Interviewer: The target is the NLP/P60 protein from Frankiaceae, possibly just one domain of it.
Target sequence: MWGAEGPRAFDCSGLVRYIYKQLGRSIPRVSNAQYGASQKIPKNAKQPGDLIFFGRPGSIHHVGIYAGNGMMWAAPHSGAVVRLQKVYTNNYLVGRIR
Starting nanobody: DVQLVESGGGLVQPGGSLRLSCAASESISNVLYMAWYRQGPGEQRELVAVIFVSGITGYADSVKGRFTISRDNAKNMVYLLMSNLRPEDTAVYYCNRVDKDPWGQGTQVTVSS

Structure prediction before any mutation:
């Protein structure tokens, strides 16, 4: 279930932060700052593992992990489980954590 | 590149269970995620389950509640426990990283009916 940064529950940006912490990467807690800290990737160069940020710079409201073939792994809201979903809009930016 | 060897497939009846195994040639403890894919006859390979480096799991809707992905980092193994199998689950199953490892030979699962 999602709703916090801890191992039992996450929102979308908490999921991303928790996963990258296990790789030894410290990234911001909120999605807007996560976009700011990421390498900016053109939409047509996205690869599985890249982050999909929904919204505009300064107004990012959701993040998922690109899974390839137009799909992503995401927790669509606090308390939700991680699901394989379509990238449901063209209004997104792509970032990569190194 | 990590070499990946899938095993554990076979012929099962509808409603049956199988446990697939994926042996990795190198440590998987620092890989962003491992995933299971499947490819049915005449179909494209599709993602069915993921396990992230953190242990968090995710599933395609078609298998949620029936399949369970797990990992054993000490053994460099990833598993897929499949329950309540249906004829549409018939496919060759592959494991892979999020990155571009070579695909293994896969393991055939056939649900008879």
């Amino acid at each position: 279930m999602w709703g916090a940064e801890g191992p039992r529950a996450f929102d979308c940006s908490g999921l991303v932060r928790y996963i990258y912490k296990q790789l030894g990467r410290s990234i911001p807690r909120v999605s807007n700052a996560q976009y700011g800290a990421s390498q900016k990737i053109p939409k047509n160069a996205k690869q599985p593992g890249d982050l999909i940020f929904f919204g505009r710079p300064g107004s990012i409201h959701h993040v998922g992990i690109y899974a390839g073939n137009g799909m992503m792994w995401a927790a669509p809201h606090s308390g939700a489980v991680v699901r394989l979903q379509k990238v449901y809009t063209n209004n997104y930016l792509v970032g990569r954590i190194r | 590149d990590v070499q990946l060897v899938e095993s554990g497939g076979g012929l099962v009846q509808p409603g049956g269970s199988l446990r697939l195994s994926c042996a990795a040639s190198e440590s998987i403890s620092n890989v962003l995620y491992m995933a299971w894919y499947r490819q049915g006859p005449g179909e494209q390979r599709e993602l069915v389950a993921v396990i992230f480096v953190s242990g968090i799991t995710g599933y395609a809707d078609s298998v949620k509640g029936r399949f369970t992905i797990s990992r054993d980092n000490a053994k460099n193994m990833v598993y897929l426990l499949m329950s309540n199998l249906r004829p549409e689950d018939t496919a060759v199953y592959y494991c892979n990283r999020v990155d571009k490892d070579p695909w293994g030979q896969g393991t055939q699962v056939t649900v008879s009916s």
The structures and binding effects discussed here are all calculated, and only experiments could confirm them. The starting nanobody is the first template. Could you give me your verdict on F52W + Y59F: a help, a hindrance, or neither for binding the target?

Designer: Counting straight along the chain, both residues sit in CDR2. Phe52 packs on the target's Ile19, Ile65 and Trp73, while Tyr59 shares a backbone-to-backbone hydrogen bond with the target's Leu84. The prediction is a hindrance, and a large one, so the template stays. Trp52 keeps all three of its neighbors and adds the target's Val82, but Phe59 loses the hydrogen bond and makes only slight contact. Perhaps the larger Trp52 disturbs the fit, though a paired mutant can't say which swap does the harm.

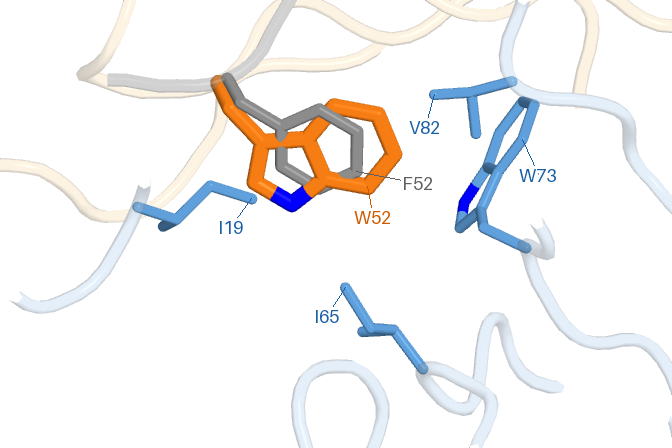
F52W, with the old side chain gray, the new one orange, and the target's Ile19, Ile65, Trp73 and Val82 blue. Each close-up shows one of several predicted models, with close polar atoms joined by dashes; a bond that most other predictions lack is treated as absent in the text.

Interviewer: Next is S54G. How would you classify its effect on binding to the target: increased, decreased, or unchanged?

Designer: Ser54, also in CDR2, packs on the target's Tyr18 and Ile19. Predicted binding is increased, so Gly54 joins the template. The side-chain packing disappears, and the binder's own backbone at 54 now hydrogen-bonds to Tyr18. Glycine is the smallest residue, which probably lets the chain sit comfortably here.

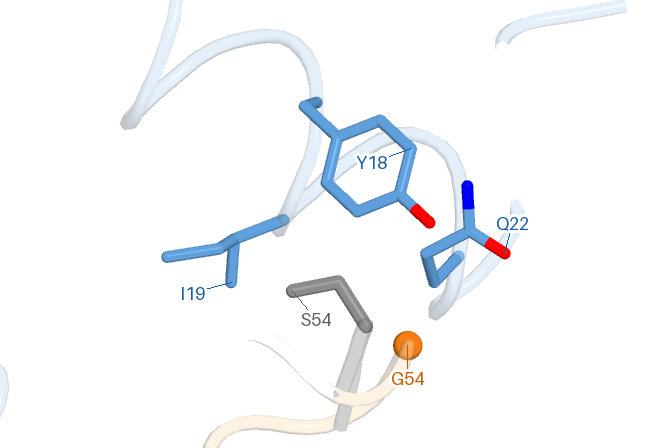
S54G beside the target's Tyr18, Ile19 and Gln22.

Interviewer: Now F52W by itself, on the Gly54 template. Does it push the affinity of the binder up or down?

Designer: Phe52 still packs on the target's Ile19, Ile65 and Trp73. Down, by a wide margin, according to the prediction, and the template keeps Phe52. Trp52 again holds those three residues and reaches Val82. Elsewhere, the binder's Leu47 loses the target's Ala67, and Tyr59 loses its backbone bond with Leu84. With no second swap to blame, Trp's extra size is the likely problem: it gains a contact locally while its surroundings lose some.

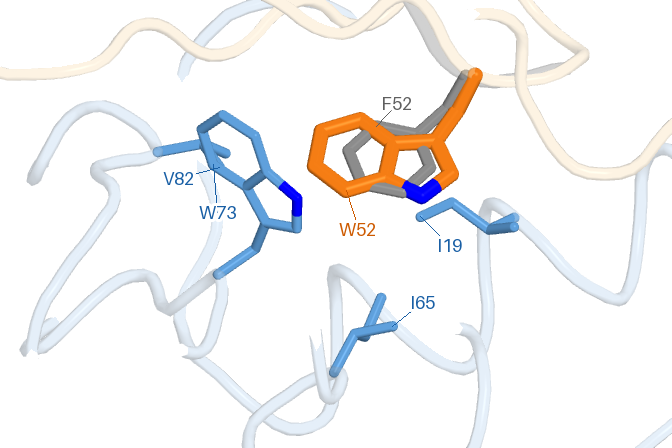
F52W on the Gly54 template, with the target's Ile19, Ile65, Trp73 and Val82.

Interviewer: Moving to CDR1, what is your verdict on Y33R: a help, a hindrance, or neither?

Designer: Tyr33 makes only light contact with the target's Pro48, Tyr66, Ala67 and Trp73. I'd call the swap a hindrance, on the predictions, so Tyr33 stays. Arg33 does gain a hydrogen bond from its side chain to the backbone of Pro48. One plausible reason it falls short is that a charged side chain replaces an aromatic one in a largely nonpolar neighborhood.

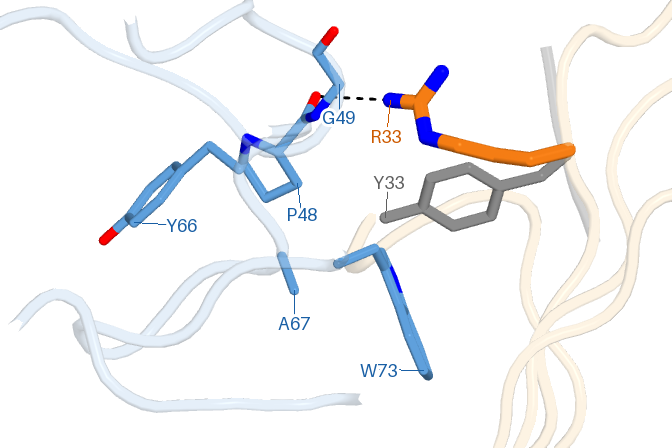
Y33R near the target's Pro48, Gly49, Tyr66, Ala67 and Trp73.

Interviewer: Back to position 54 with G54D. Increased, decreased, or unchanged?

Designer: Gly54 offers its backbone hydrogen bond to the target's Tyr18. Predicted binding is strongly decreased, and Gly54 remains. The model can't place this mutant reliably, so there are no new contacts to read. Asp brings both bulk and a negative charge to a spot that has so far favored having no side chain, and either could be the cause.

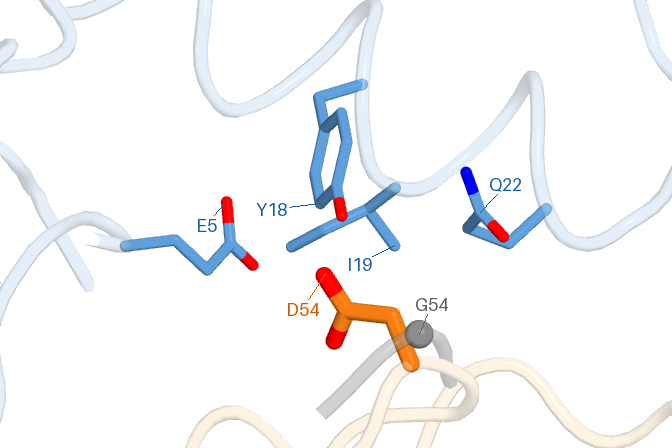
G54D, with the target's Glu5, Tyr18, Ile19 and Gln22.

Interviewer: Then a triple mutant, N30G + Y33W + D99R. Would you expect affinity to go up or down?

Designer: Asn30, in CDR1, lightly touches the target's Leu23. Tyr33 has the light contacts I described, and Asp99, in CDR3, packs on Pro48. Up, the predictions say, and all three swaps enter the template. Trp33 now packs firmly on the target's Pro48, Gly49, Ile65, Ala67 and Trp73. Gly30 touches Leu23 as lightly as before, and Arg99 has no lasting contact. The broad aromatic surface of Trp33 may explain the gain, but the three swaps are never separated.

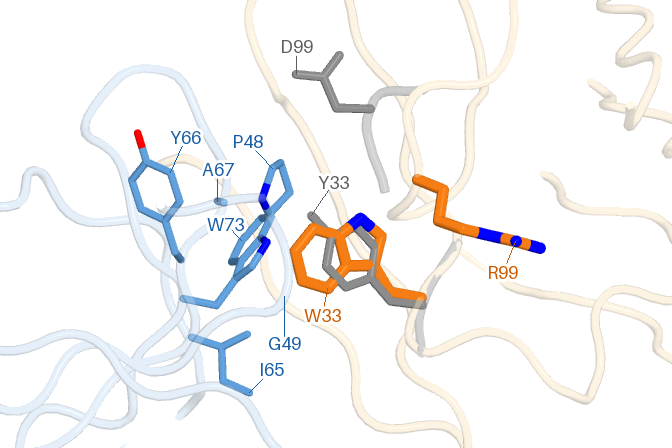
Y33W and D99R, with the target's Pro48, Gly49, Ile65, Tyr66, Ala67 and Trp73.

Interviewer: Another triple, all in CDR2: V50I + F52I + G58E. Help, hindrance, or neither?

Designer: Val50 packs on the target's Trp73, Phe52 on Ile19, Ile65 and Trp73, and Gly58 brushes Trp73 and Val82. A severe hindrance, as modelled, so none of it is kept. The mutant has no dependable predicted pose. Ile52 is greasy but not aromatic, which may matter beside Trp73, yet the blame can't be divided among the three.

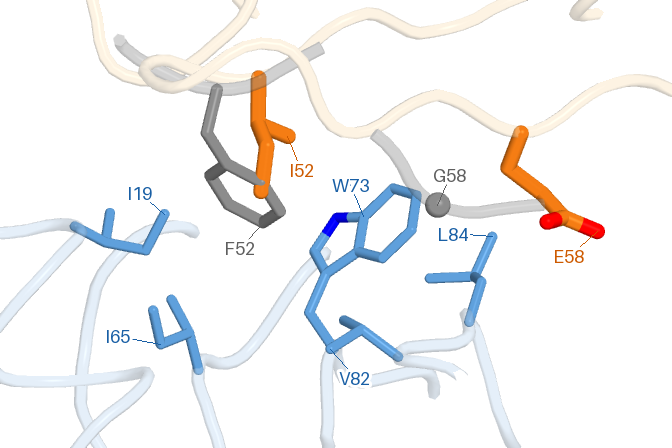
F52I and G58E, with the target's Ile19, Ile65, Trp73, Val82 and Leu84.

Interviewer: How do you classify G54L + Y59R: increased, decreased, or unchanged?

Designer: Gly54 gives the backbone hydrogen bond to the target's Tyr18, and Tyr59 the one with Leu84. Decreased, and heavily so in the predictions; the template is untouched. Both bonds vanish. Leu54 packs on Gln22 instead, Arg59 makes only glancing contacts, and the binder's Leu32 lets go of Tyr20. Losing two backbone bonds fits a poor result, although the pair doesn't show which loss counts more.

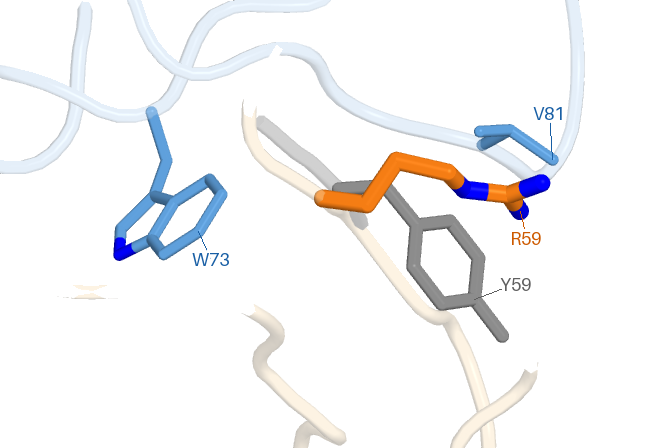
Y59R beside the target's Trp73 and Val81.

Interviewer: And G30A + I56L + G58E: does that send affinity up or down?

Designer: Gly30 grazes the target's Leu23, Ile56 packs on Leu15 and Tyr18, and Gly58 brushes Trp73 and Val82. Down, and far down, by the computed ranking, so the template holds. Ala30 changes little. Leu56 leaves its old partners for the target's Trp2, and Glu58 packs on Val82. Around them, Phe52 trades Ile65 for Val82, Leu47 drops Ala67, and Tyr59 loses its bond with Leu84. A charged Glu58 against greasy Val82 looks unfavorable, but Leu56 could be just as responsible.

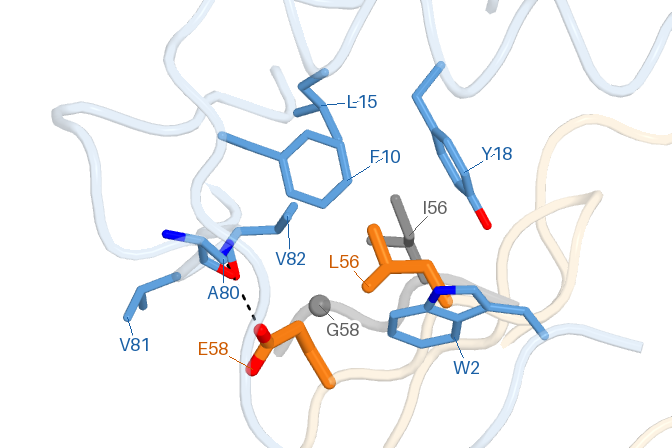
I56L and G58E, with the target's Trp2, Phe10, Leu15, Tyr18, Ala80, Val81 and Val82.

Interviewer: Position 52 again, this time F52N alone. Your verdict?

Designer: Phe52 is packed on the target's Ile19, Ile65 and Trp73. A hindrance, and a drastic one in the predictions; Phe52 stays. No trustworthy pose emerges. Asn is small and polar, so it presumably can't replace an aromatic ring among such nonpolar neighbors.

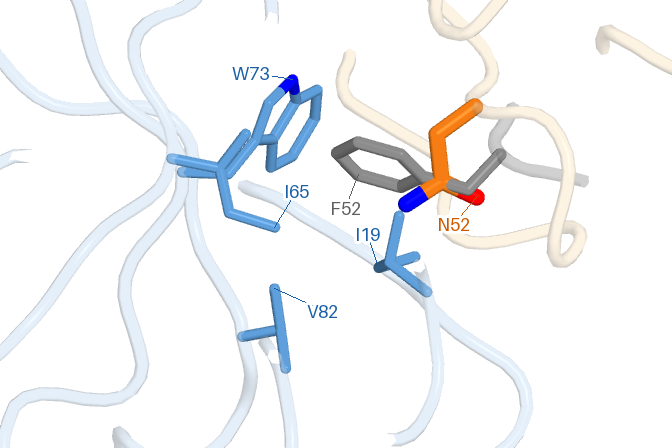
F52N, with the target's Ile19, Ile65, Trp73 and Val82.

Interviewer: What about G30E + F52P: increased, decreased, or unchanged?

Designer: Gly30 barely meets the target's Leu23, and Phe52 has the same three partners as before. Sharply decreased, by prediction, and neither swap is adopted. Again the pose is unreliable. Pro52 lacks the aromatic ring, a likely factor, though Glu30 arrives with it and may contribute.

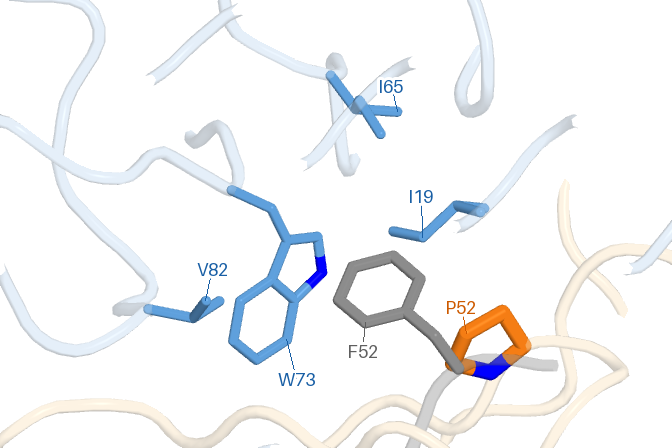
F52P, with the target's Ile19, Ile65, Trp73 and Val82.

Interviewer: G54A + K100G, then. Up or down?

Designer: Gly54 makes its backbone bond to the target's Tyr18, while Lys100, in CDR3, has no steady contact. Neither direction, it seems: the predicted ranking is about level, so the template doesn't change. Ala54 gives up the bond but packs on Tyr18 and Gln22, and the binder's Arg99 now packs on Gln47 and Pro48. Gly100 still touches nothing steadily. Ala is small enough that its packing may offset the lost bond.

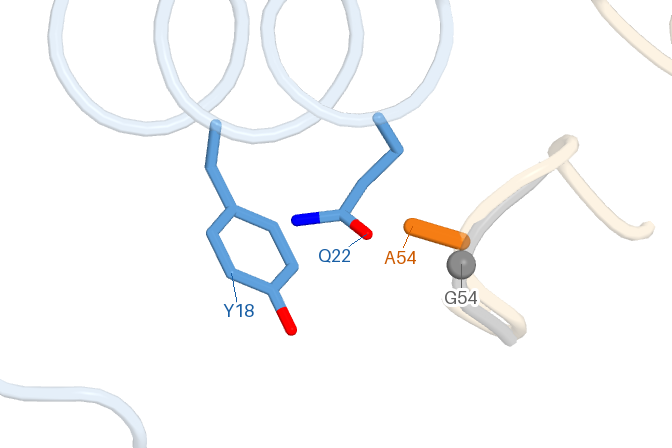
G54A beside the target's Tyr18 and Gln22.

Interviewer: Could you judge V31L + I56F + Y59F: a help, a hindrance, or neither?

Designer: Val31 lightly touches the target's Leu23, Ile56 packs on Leu15 and Tyr18, and Tyr59 bonds to Leu84 through its backbone. A hindrance, on the computed evidence, and the template stands. Phe56 actually gains, packing on Phe10, Leu15, Tyr18 and Ala80. But Phe59 lacks the backbone bond, Leu32 loses Tyr20, and Leu47 loses Ala67. Those losses may outweigh the added aromatic packing; the mutant can't settle which swap is at fault.

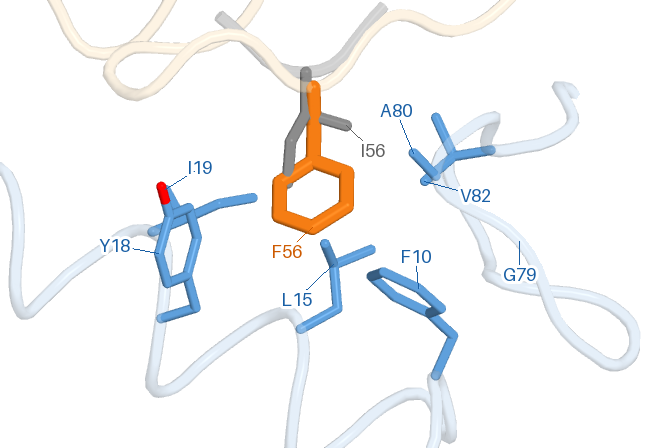
I56F, with the target's Phe10, Leu15, Tyr18, Ile19, Gly79, Ala80 and Val82.

Interviewer: Next, L32Y + Y59W. How would you classify the effect?

Designer: Leu32, in CDR1, packs on the target's Tyr20, Leu23 and Gly49, and Tyr59 holds its backbone bond with Leu84. Increased, the predictions say, and both swaps join the template. Tyr32 packs on Ile19, Tyr20 and Gly49, and its side chain hydrogen-bonds to Tyr20 and to the backbone of Gly49. Trp59 packs on Val81, with backbone bonds to Val82 and Leu84, and the binder's Ala60 gains Leu84. Tyr can pack and hydrogen-bond at once, which probably suits this site, but the credit is shared for now.

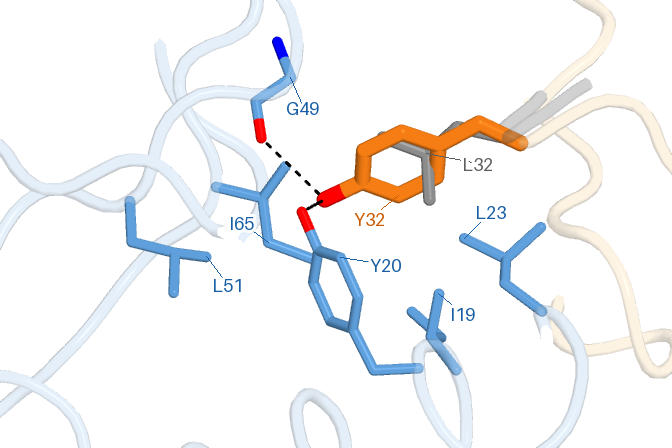
L32Y, with the target's Ile19, Tyr20, Leu23, Gly49, Leu51 and Ile65.

Interviewer: On that template, does G30Y + I56Y push affinity up or down?

Designer: Gly30 only skims the target's Leu23, and Ile56 packs on Leu15 and Tyr18. No real movement either way is predicted, so the template remains. Tyr56 keeps both partners and adds Ala80, while Tyr30 lightly touches Gln22 and Leu23. The contacts don't explain why the extra packing brings no gain.

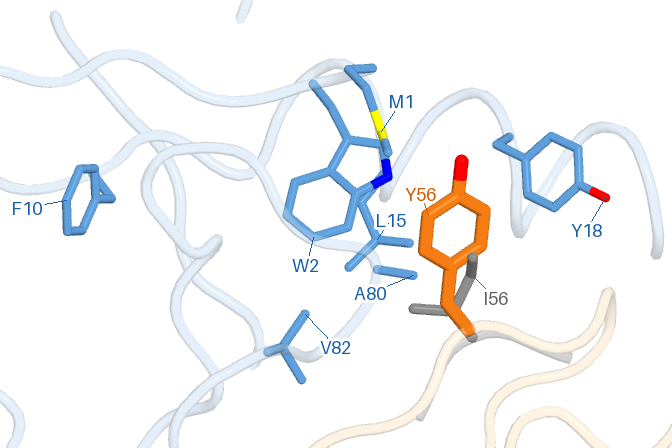
I56Y, with the target's Met1, Trp2, Phe10, Leu15, Tyr18, Ala80 and Val82.

Interviewer: And Y32D + F52L + G58L: help, hindrance, or neither?

Designer: Tyr32 has the packing and hydrogen bonds I just described, Phe52 sits on the target's Ile19, Ile65 and Trp73, and Gly58 brushes Trp73 and Val82. A very large hindrance is predicted, and nothing carries over. The pose can't be trusted. Asp32 loses the aromatic ring and adds a charge, and Leu52 loses its ring too; either might be enough, but they aren't tested apart.

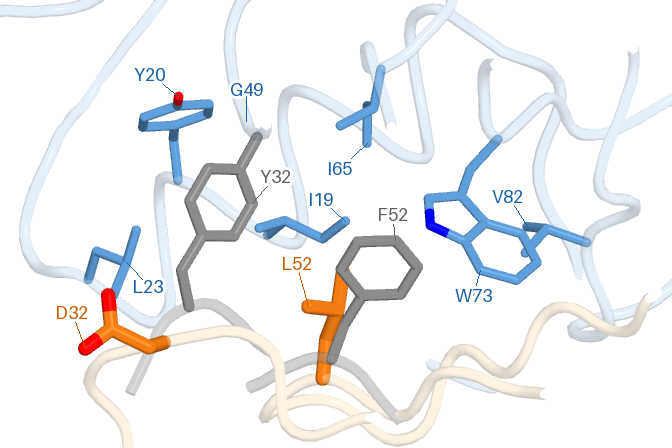
Y32D and F52L laid onto the earlier design's pose, with the target's Ile19, Tyr20, Leu23, Gly49, Ile65, Trp73 and Val82.

Interviewer: Now G54V + V98E + R99Y. Increased, decreased, or unchanged?

Designer: Gly54 supplies the backbone bond to the target's Tyr18, Val98, in CDR3, packs on Pro48, and Arg99 just touches Gln47. Greatly decreased, as computed, so the template survives. Val54 packs on Tyr18, Ile19 and Gln22 without the bond, and Tyr99 packs on Pro48 and Gly68. Glu98 hardly meets Pro48, Trp33 loses Ala67 and Trp73, and Leu47 loses Ala67. A charge at 98 beside nonpolar Pro48 may hurt, but so may Val54.

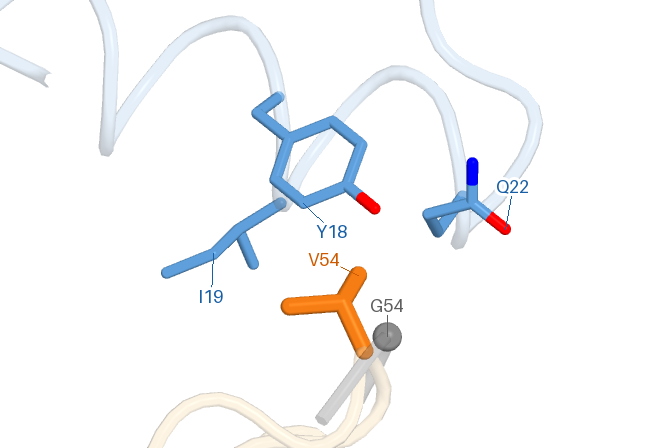
G54V beside the target's Tyr18, Ile19 and Gln22.

Interviewer: What of V31T + W59Y: up or down?

Designer: Val31 has no steady contact by now, and Trp59 packs on the target's Val81 with backbone bonds to Val82 and Leu84. Neither, as far as the predictions show, so the template is kept. Tyr59 retains both backbone bonds and loses only the Val81 packing, and Thr31 touches nothing steadily. The shared backbone bonds may be why Trp and Tyr look interchangeable.

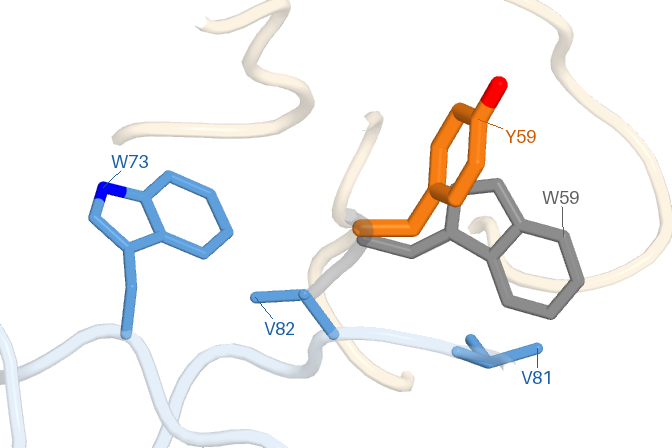
W59Y, with the target's Trp73, Val81 and Val82.

Interviewer: So which design ends up best?

Designer: The template with L32Y + Y59W, which also carries N30G, Y33W, S54G and D99R. It is predicted to bind far better than the starting nanobody.
Best design: DVQLVESGGGLVQPGGSLRLSCAASESISGVYWMAWYRQGPGEQRELVAVIFVGGITGWADSVKGRFTISRDNAKNMVYLLMSNLRPEDTAVYYCNRVRKDPWGQGTQVTVSS

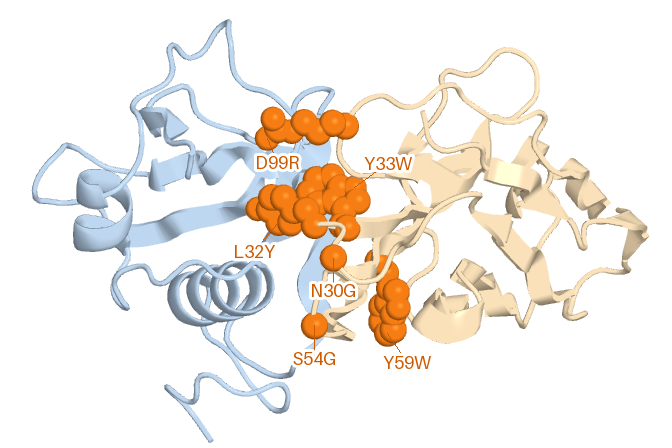
The whole complex, target pale blue and binder pale orange, with the side chains that differ from the start as orange spheres.

Interviewer: What does this target want from a binder, then?

Designer: The predictions favor a mostly nonpolar, aromatic surface backed by backbone hydrogen bonds. Position 52 is the clearest case: keep Phe. Trp and Asn each fail badly alone, and Ile, Pro and Leu fail in company.

Position 54 wants to be tiny. Gly beats Ser, and Ala looks equivalent alongside K100G. Asp fails alone, while Leu and Val fail within larger mutants.

In CDR1, aromatics look best: Trp at 33, where Arg is worse than Tyr, and Tyr at 32, which can also hydrogen-bond. Both arrived with other swaps, so their individual shares are uncertain. At 59, Tyr or Trp seems fine where the backbone bonds to the target's strand survive; the mutants with Phe or Arg lose them and do worse, though never as single swaps.

At 56, Ile serves well and Tyr appears tolerated, while the mutants carrying Leu or Phe do worse for reasons that aren't isolated. I'd leave Gly58 alone, since every mutant that changes it falls far behind, always with other swaps present. Val98 packs on Pro48, and a charge there is suspect. Leu47 and Val50 add greasy contacts around Trp73, and Asp61 forms a salt bridge with the target's Arg83, so I'd keep all three, although 47 and 61 are never tested.

Above all, avoid putting charge or bulk into the tight, nonpolar parts of this site, and don't count contacts alone: F52W gains one and is still predicted to be far worse.